# Reshaping a nanobody against a bacterial acylphosphatase

Our target was the acylphosphatase of Lactobacillus johnsonii, a small enzyme that hydrolyses acyl phosphates.

Target sequence: MKTVTMRVTGLVQGVGFRWTTQMIAQELGITGTVKNNPDGSVSIVAQGDELPLEHFIKKIKASPSVAAHVDHVDLKIIPNTEKFTRFSVVY

Starting binder, a nanobody of 117 residues: QLQLVESGGGLVQAGGSMRLSCAASGSIINYAMGWHRQAPGKQRELVAAIFNGYTLYDDSVKGRFTISRDNTKNTVYLQMNSLKVEDTAVYYCARIDFRRYGDTIYWGQGTQVTVSS

Predicted starting complex, target first:
């Protein structure tokens, strides 16, 4: 089990990106959070097994919806200090 | 003004199946569509949602319920199989209009689903 953070830039707010991210996470068994940042970027915390997590990251990088456009993802692996039991949109 | 009209509810025996329909008076393309339910004395809760070919289900209904949509008919469906008494609730169709800091949700009037043992 690994935990990553992703800071996603592009056309990613007001376009259903958080909802799509939550749906992809549930599909892959990924837990964590997603939120909009004041600067227009989106912050993701994603936790799961290595292969599903790699699949999740790939889907986010490929712009997961027609309305969203992902320009860049700043990815960091972080310690598993918090356990998530679901994937939630937070504010 | 958008209207969402649910149909297909009623009484069903535990273990049975039921299909709900939601007809929208306007386009559902580019919106998330969902089903929520409210059991007596409880808060309204998300049951299932569909957006852009992706689906989301509450853990209590995974493997039993299937959400689908027909964009040409502006209609959303909820197929409910292996129904349990705890599935008894008013089921509401919803259209979610995306916003930066809080989506707008448009609700239907609801349809009663009652599961008897």

The site centred on a target helix carrying Arg18, Trp19, Met23 and Gln26, flanked by loops and a strand. The nanobody met it mainly through two binding loops, CDR2 and CDR3. Numbering is sequential along each chain and follows no antibody scheme.

All structures and effects here were predicted by computation, and real binding may differ. Each variant carried one binder substitution and was compared with the best design so far, which we'll call the working design.

## Phe98→Pro

For binding to the target, Phe98→Pro in CDR3 was predicted to be detrimental. The phenylalanine had rested against the target's Val15, Gly16 and Trp19, and the variant could not be placed reliably. Proline removes the aromatic ring and constrains the backbone, and either might have been responsible.

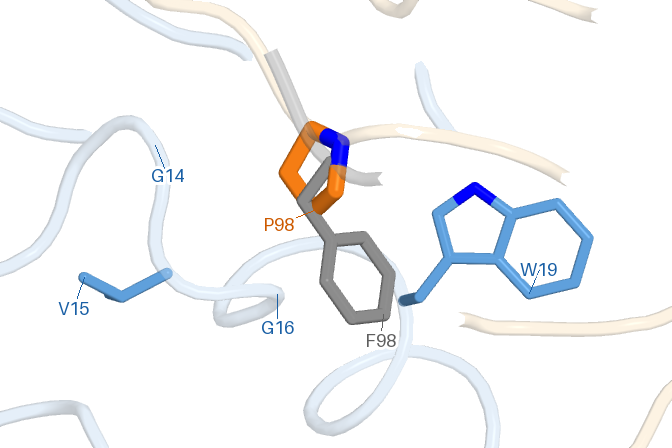
Phe98→Pro beside the target's Gly14, Val15, Gly16 and Trp19, with the old side chain gray, the new one orange and target residues blue. Each close-up shows one of several predicted models, with close polar atoms joined by dashes; a bond that most other predictions lack is treated as absent in the text.

## Leu56→Ser

The model suggested that Leu56→Ser in CDR2 left affinity lower than before. Leucine had lain across the target's Gln22, Met23 and Gln26, whereas serine gave no dependable arrangement. A small polar group probably could not cover that stretch of helix.

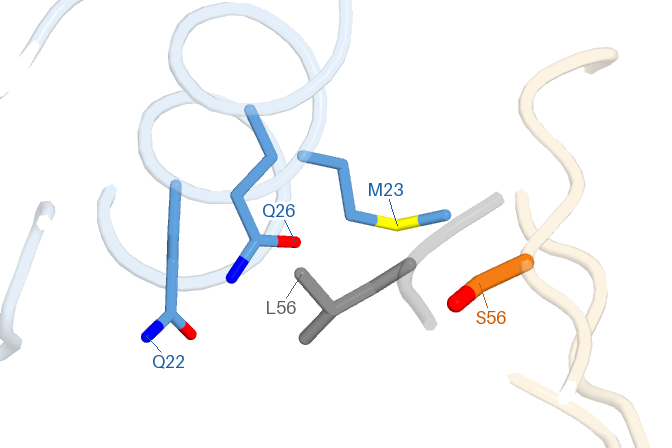
Leu56→Ser with the target's Gln22, Met23 and Gln26.

## Arg99→Lys

Arg99→Lys in CDR3 was predicted to leave binding about unchanged, so arginine stayed. Its backbone had hydrogen-bonded to the target's Arg18, while lysine only grazed that residue, Gly14 and Asn36. The contacts did not explain why losing the bond cost so little.

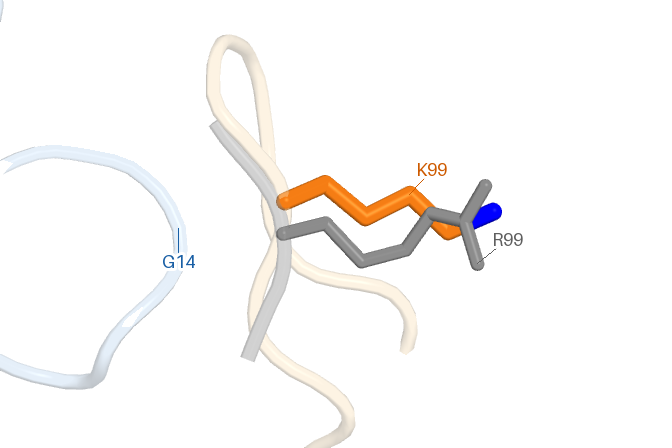
Arg99→Lys near the target's Gly14.

## Asp103→Ser

With Asp103→Ser in CDR3, the modelled interface was likely worse than the working design's. Aspartate had hydrogen-bonded to the target's Trp19, and with serine the nanobody's placement became uncertain. The carboxylate's reach or charge seemed to matter.

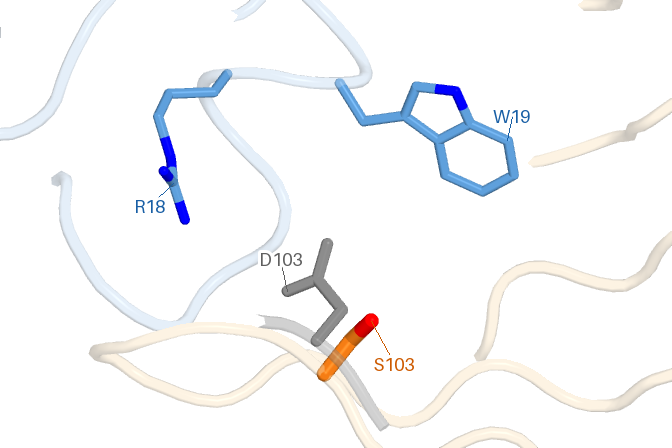
Asp103→Ser with the target's Arg18 and Trp19.

## Phe51→Val

Phe51→Val in CDR2 was expected to harm binding, leaving us still with the starting sequence. The ring had pressed against the target's Gly16 and Met23, and no convincing complex emerged without it. Valine is also hydrophobic, but perhaps too small to fill that space.

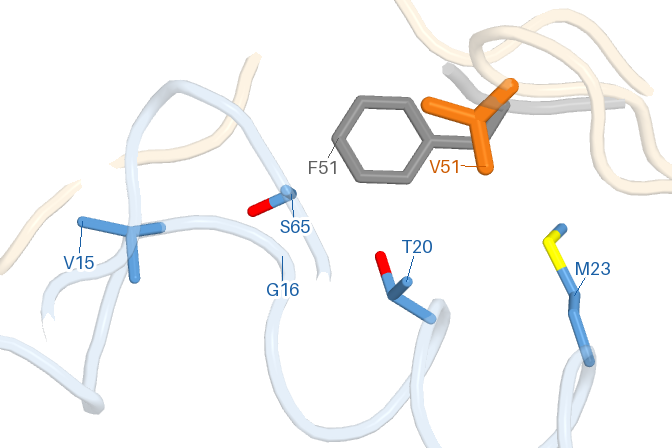
Phe51→Val among the target's Val15, Gly16, Thr20, Met23 and Ser65.

## Gly102→Tyr

The model put affinity far higher after Gly102→Tyr in CDR3, and this variant became the working design. Glycine had hardly reached the target's Tyr91, but the new ring settled against it. Next door, the binder's Tyr101 gained a backbone hydrogen bond to the target's Arg18. Aromatic packing plausibly both added buried surface and steadied the loop.

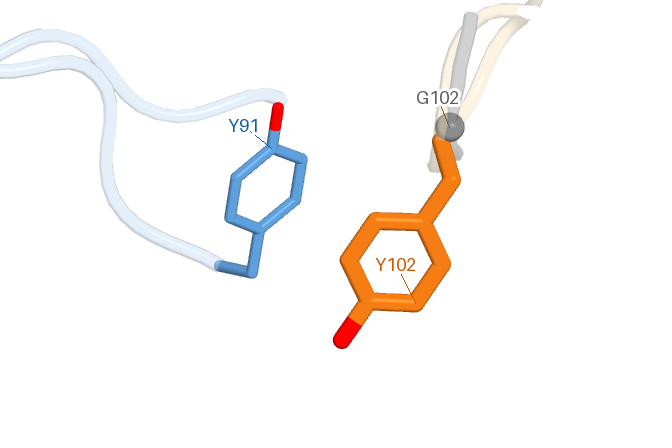
Gly102→Tyr beside the target's Tyr91.

## Ala32→Val

Ala32→Val in CDR1 was predicted to strengthen binding and was carried forward. Alanine had touched the target's Trp19 at the start, but no longer did so consistently. Valine restored that contact, although the binder's Ala49 lost its own. The extra methyl groups probably brought position 32 within better reach of the indole ring.

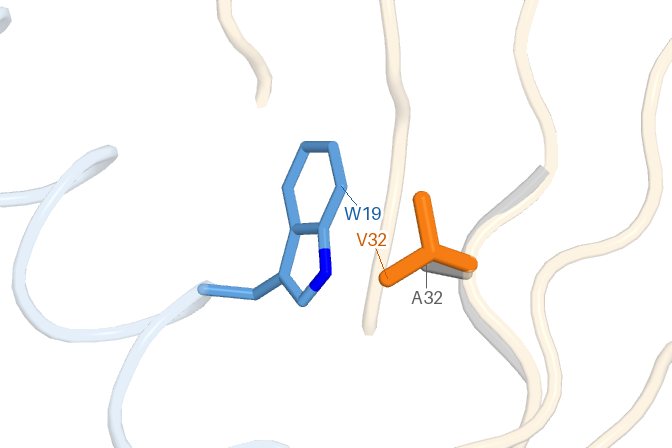
Ala32→Val beside the target's Trp19.

## Asp103→Val

Asp103→Val gave a computed interface likely far worse than the working design's. By now, aspartate formed a salt bridge with the target's Arg18 as well as its hydrogen bond to Trp19. Valine's side chain can make neither, and the variant had no trustworthy placement. Taken with serine, this pointed to a need for the carboxylate.

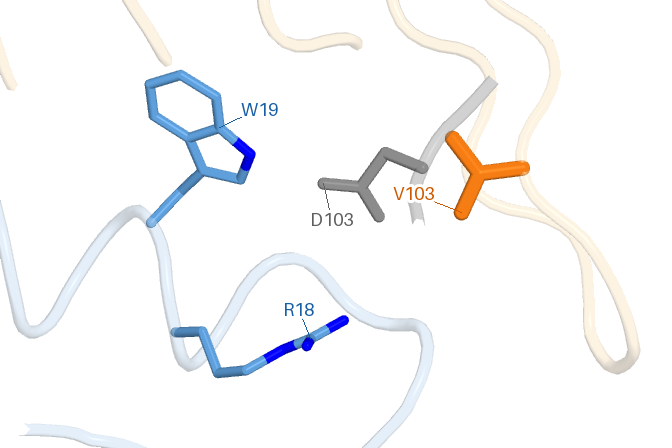
Asp103→Val laid onto the earlier design's pose, with the target's Arg18 and Trp19.

## Tyr102→Asp

For predicted binding, Tyr102→Asp was highly detrimental. Aspartate scarcely met the target's Tyr91, where tyrosine had packed, and the binder's Leu46, Leu56 and Phe98 all lost their packing against the target's Trp19. New contacts between the binder's Tyr101 and the target's Asn36 did not compensate. Removing the ring seemed to shift the wider interface.

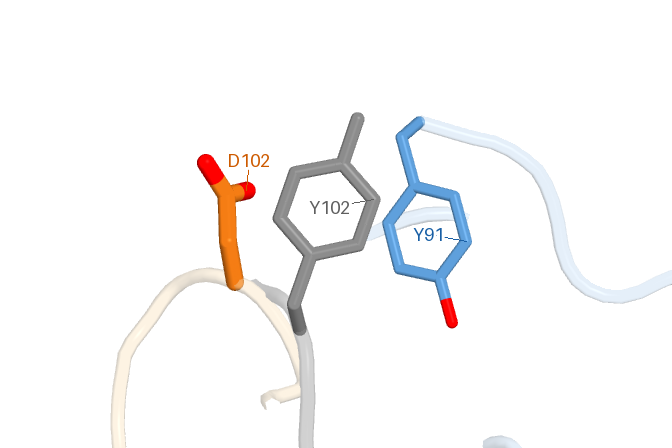
Tyr102→Asp with the target's Tyr91.

## Tyr101→Asp

The model suggested that Tyr101→Asp in CDR3 left affinity far lower. The backbone hydrogen bond to the target's Arg18 disappeared, leaving only glancing contact with that residue and Tyr91. The binder's Tyr102 also stopped packing against the target's Tyr91. Although the lost bond belonged to the backbone, the side chain may have held the loop in position to make it.

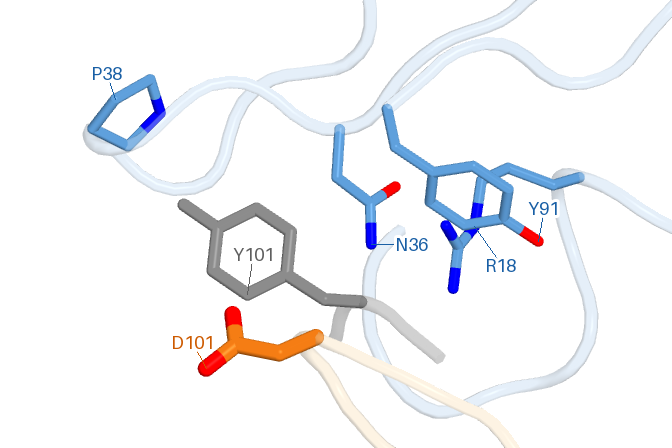
Tyr101→Asp among the target's Arg18, Asn36, Pro38 and Tyr91.

## Thr55→Leu

Thr55→Leu in CDR2 was predicted to weaken binding greatly. Both residues merely brushed the target's Met23 and Gln26, and the binder's Arg100 even gained a hydrogen bond to the backbone of the target's Pro38. So the contacts did not explain this one. Threonine may have supported the shape of CDR2.

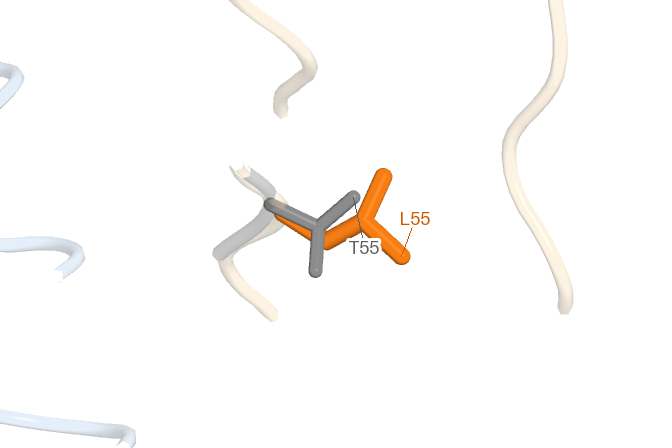
Thr55→Leu, with no target residue close enough to be drawn.

## Tyr57→Phe

With Tyr57→Phe in CDR2, the modelled interface was likely on a par with the working design's, and tyrosine stayed. Both residues hydrogen-bonded to the target's Gln26 through their backbone, which suggested that the hydroxyl contributed little.

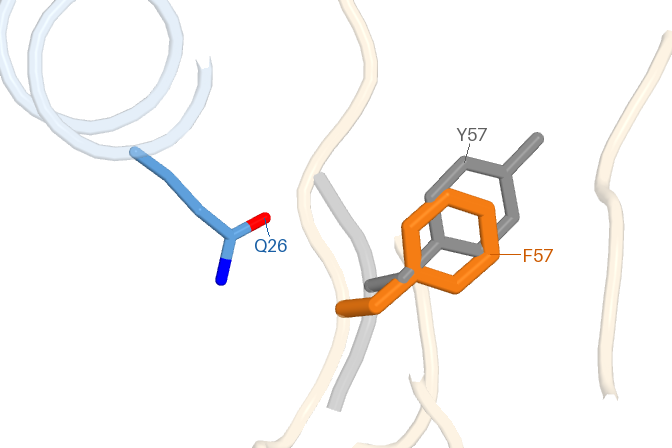
Tyr57→Phe beside the target's Gln26.

## Asn52→Glu

Asn52→Glu in CDR2 was expected to benefit binding, and it joined Val32 and Tyr102 in the working design. Asparagine had only skimmed the target's Ser65 and Val66. Glutamate lay against the serine and hydrogen-bonded to the valine's backbone, while the binder's Phe51 gained packing against the target's Thr20. The longer side chain probably put a hydrogen-bond acceptor within reach of this target loop.

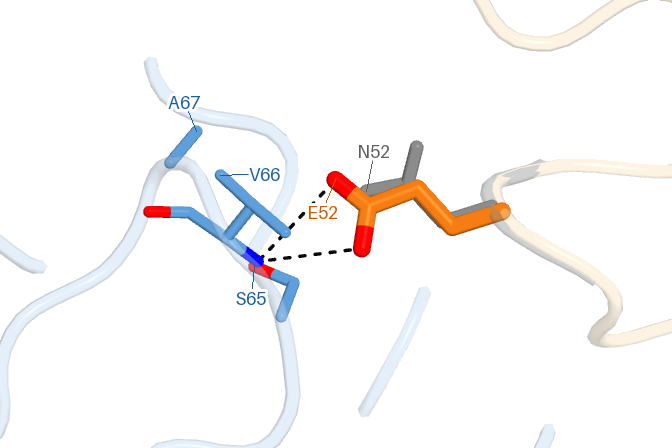
Asn52→Glu with the target's Ser65, Val66 and Ala67.

## Phe51→Ile

According to the model, Phe51→Ile left affinity far lower than before. Phenylalanine had covered the target's Thr20 and Met23, but isoleucine kept only the methionine. As with valine, a smaller branched side chain appeared unable to replace the broad, flat ring.

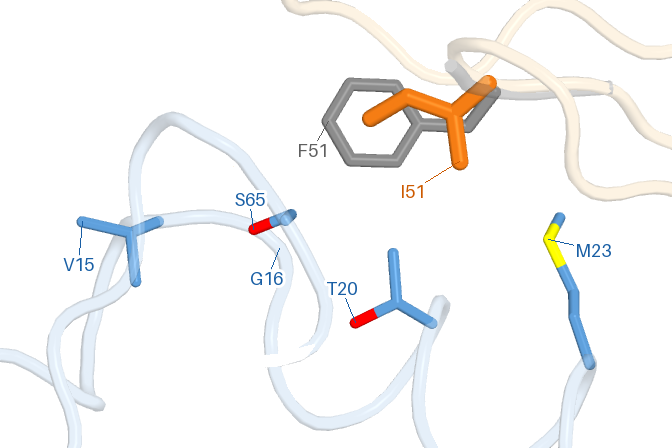
Phe51→Ile among the target's Val15, Gly16, Thr20, Met23 and Ser65.

## Tyr101→His

Tyr101→His was predicted to weaken binding. The backbone hydrogen bond to the target's Arg18 again gave way to a marginal contact. Histidine is aromatic too, so a ring alone seemed insufficient, and tyrosine's size or hydroxyl may have helped to position the loop.

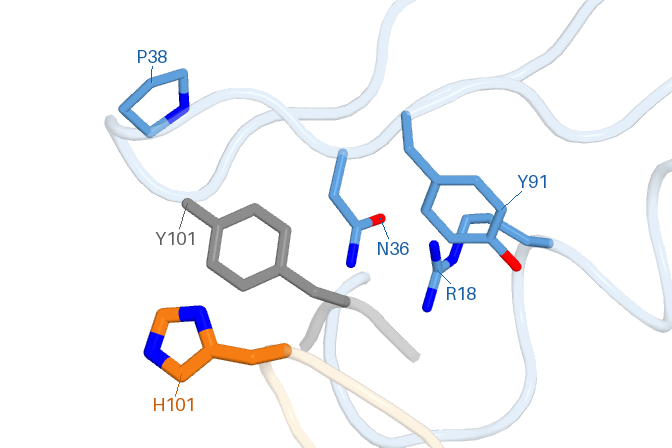
Tyr101→His among the target's Arg18, Asn36, Pro38 and Tyr91.

## Arg100→Leu

Arg100→Leu in CDR3 gave a computed interface likely about equal to the working design's, so arginine remained. Leucine traded a hydrogen bond to the target's Gln13 for packing against it, and kept the backbone bond to the target's Asn36. One contact may simply have offset the other.

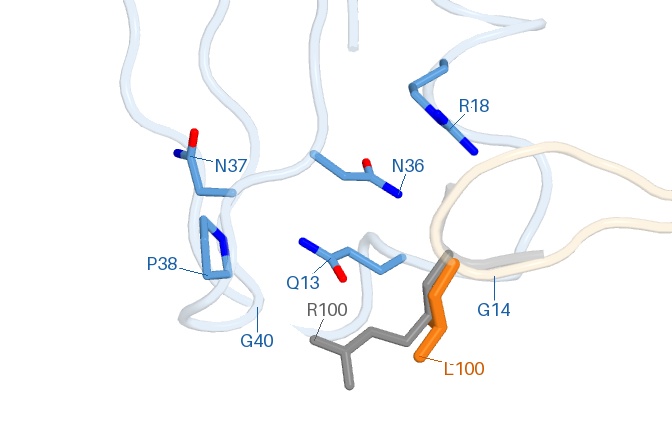
Arg100→Leu with target residues including Gln13, Arg18, Asn36 and Pro38.

## Ala32→Val, Asn52→Glu and Gly102→Tyr together

The best design overall carried these three substitutions. Its interface was modelled with confidence, and its predicted binding was far better than that of the starting nanobody.

Final sequence: QLQLVESGGGLVQAGGSMRLSCAASGSIINYVMGWHRQAPGKQRELVAAIFEGYTLYDDSVKGRFTISRDNTKNTVYLQMNSLKVEDTAVYYCARIDFRRYYDTIYWGQGTQVTVSS

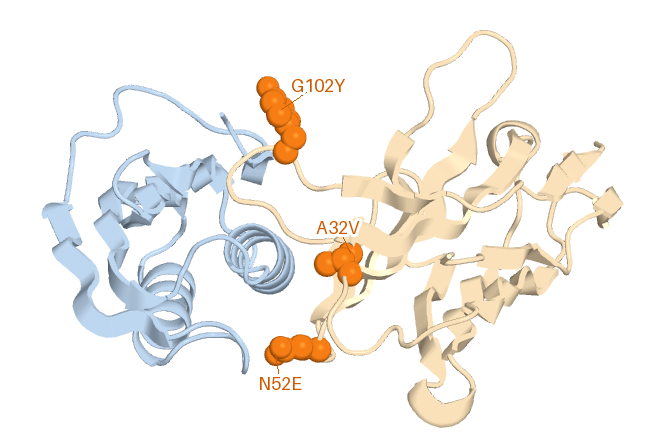
The whole final complex, with the target pale blue, the binder pale orange and the substituted side chains Val32, Glu52 and Tyr102 as orange spheres.

So what did this target want from a binder? The predictions favored a hydrophobic surround for its Trp19, supplied by the binder's Val32, Leu46, Leu56, Ile96 and Phe98. Along the same helix, they favored bulky side chains over the target's Met23, where the binder placed Phe51, Tyr54 and Leu56. Of all these, Leu46, Tyr54 and Ile96 were never varied, so their roles rested on modelled contacts alone.

Around that core, the predictions favored two binder carboxylates: Asp103 facing the target's Arg18 and Trp19, and Glu52 reaching the backbone of the target's Val66. They also favored two binder tyrosines: Tyr102 against the target's Tyr91, and Tyr101 with its backbone bonded to the target's Arg18.

Binder positions 57, 99 and 100, which bonded partly or wholly through their backbones, each tolerated the one substitution tried. Elsewhere in the binder, the predictions argued against shrinking Phe51 or Leu56, putting proline at 98, removing the carboxylate at 103, or replacing the tyrosines at 101 and 102. They also favored keeping Thr55, a reminder that a residue with little target contact is not necessarily free to change.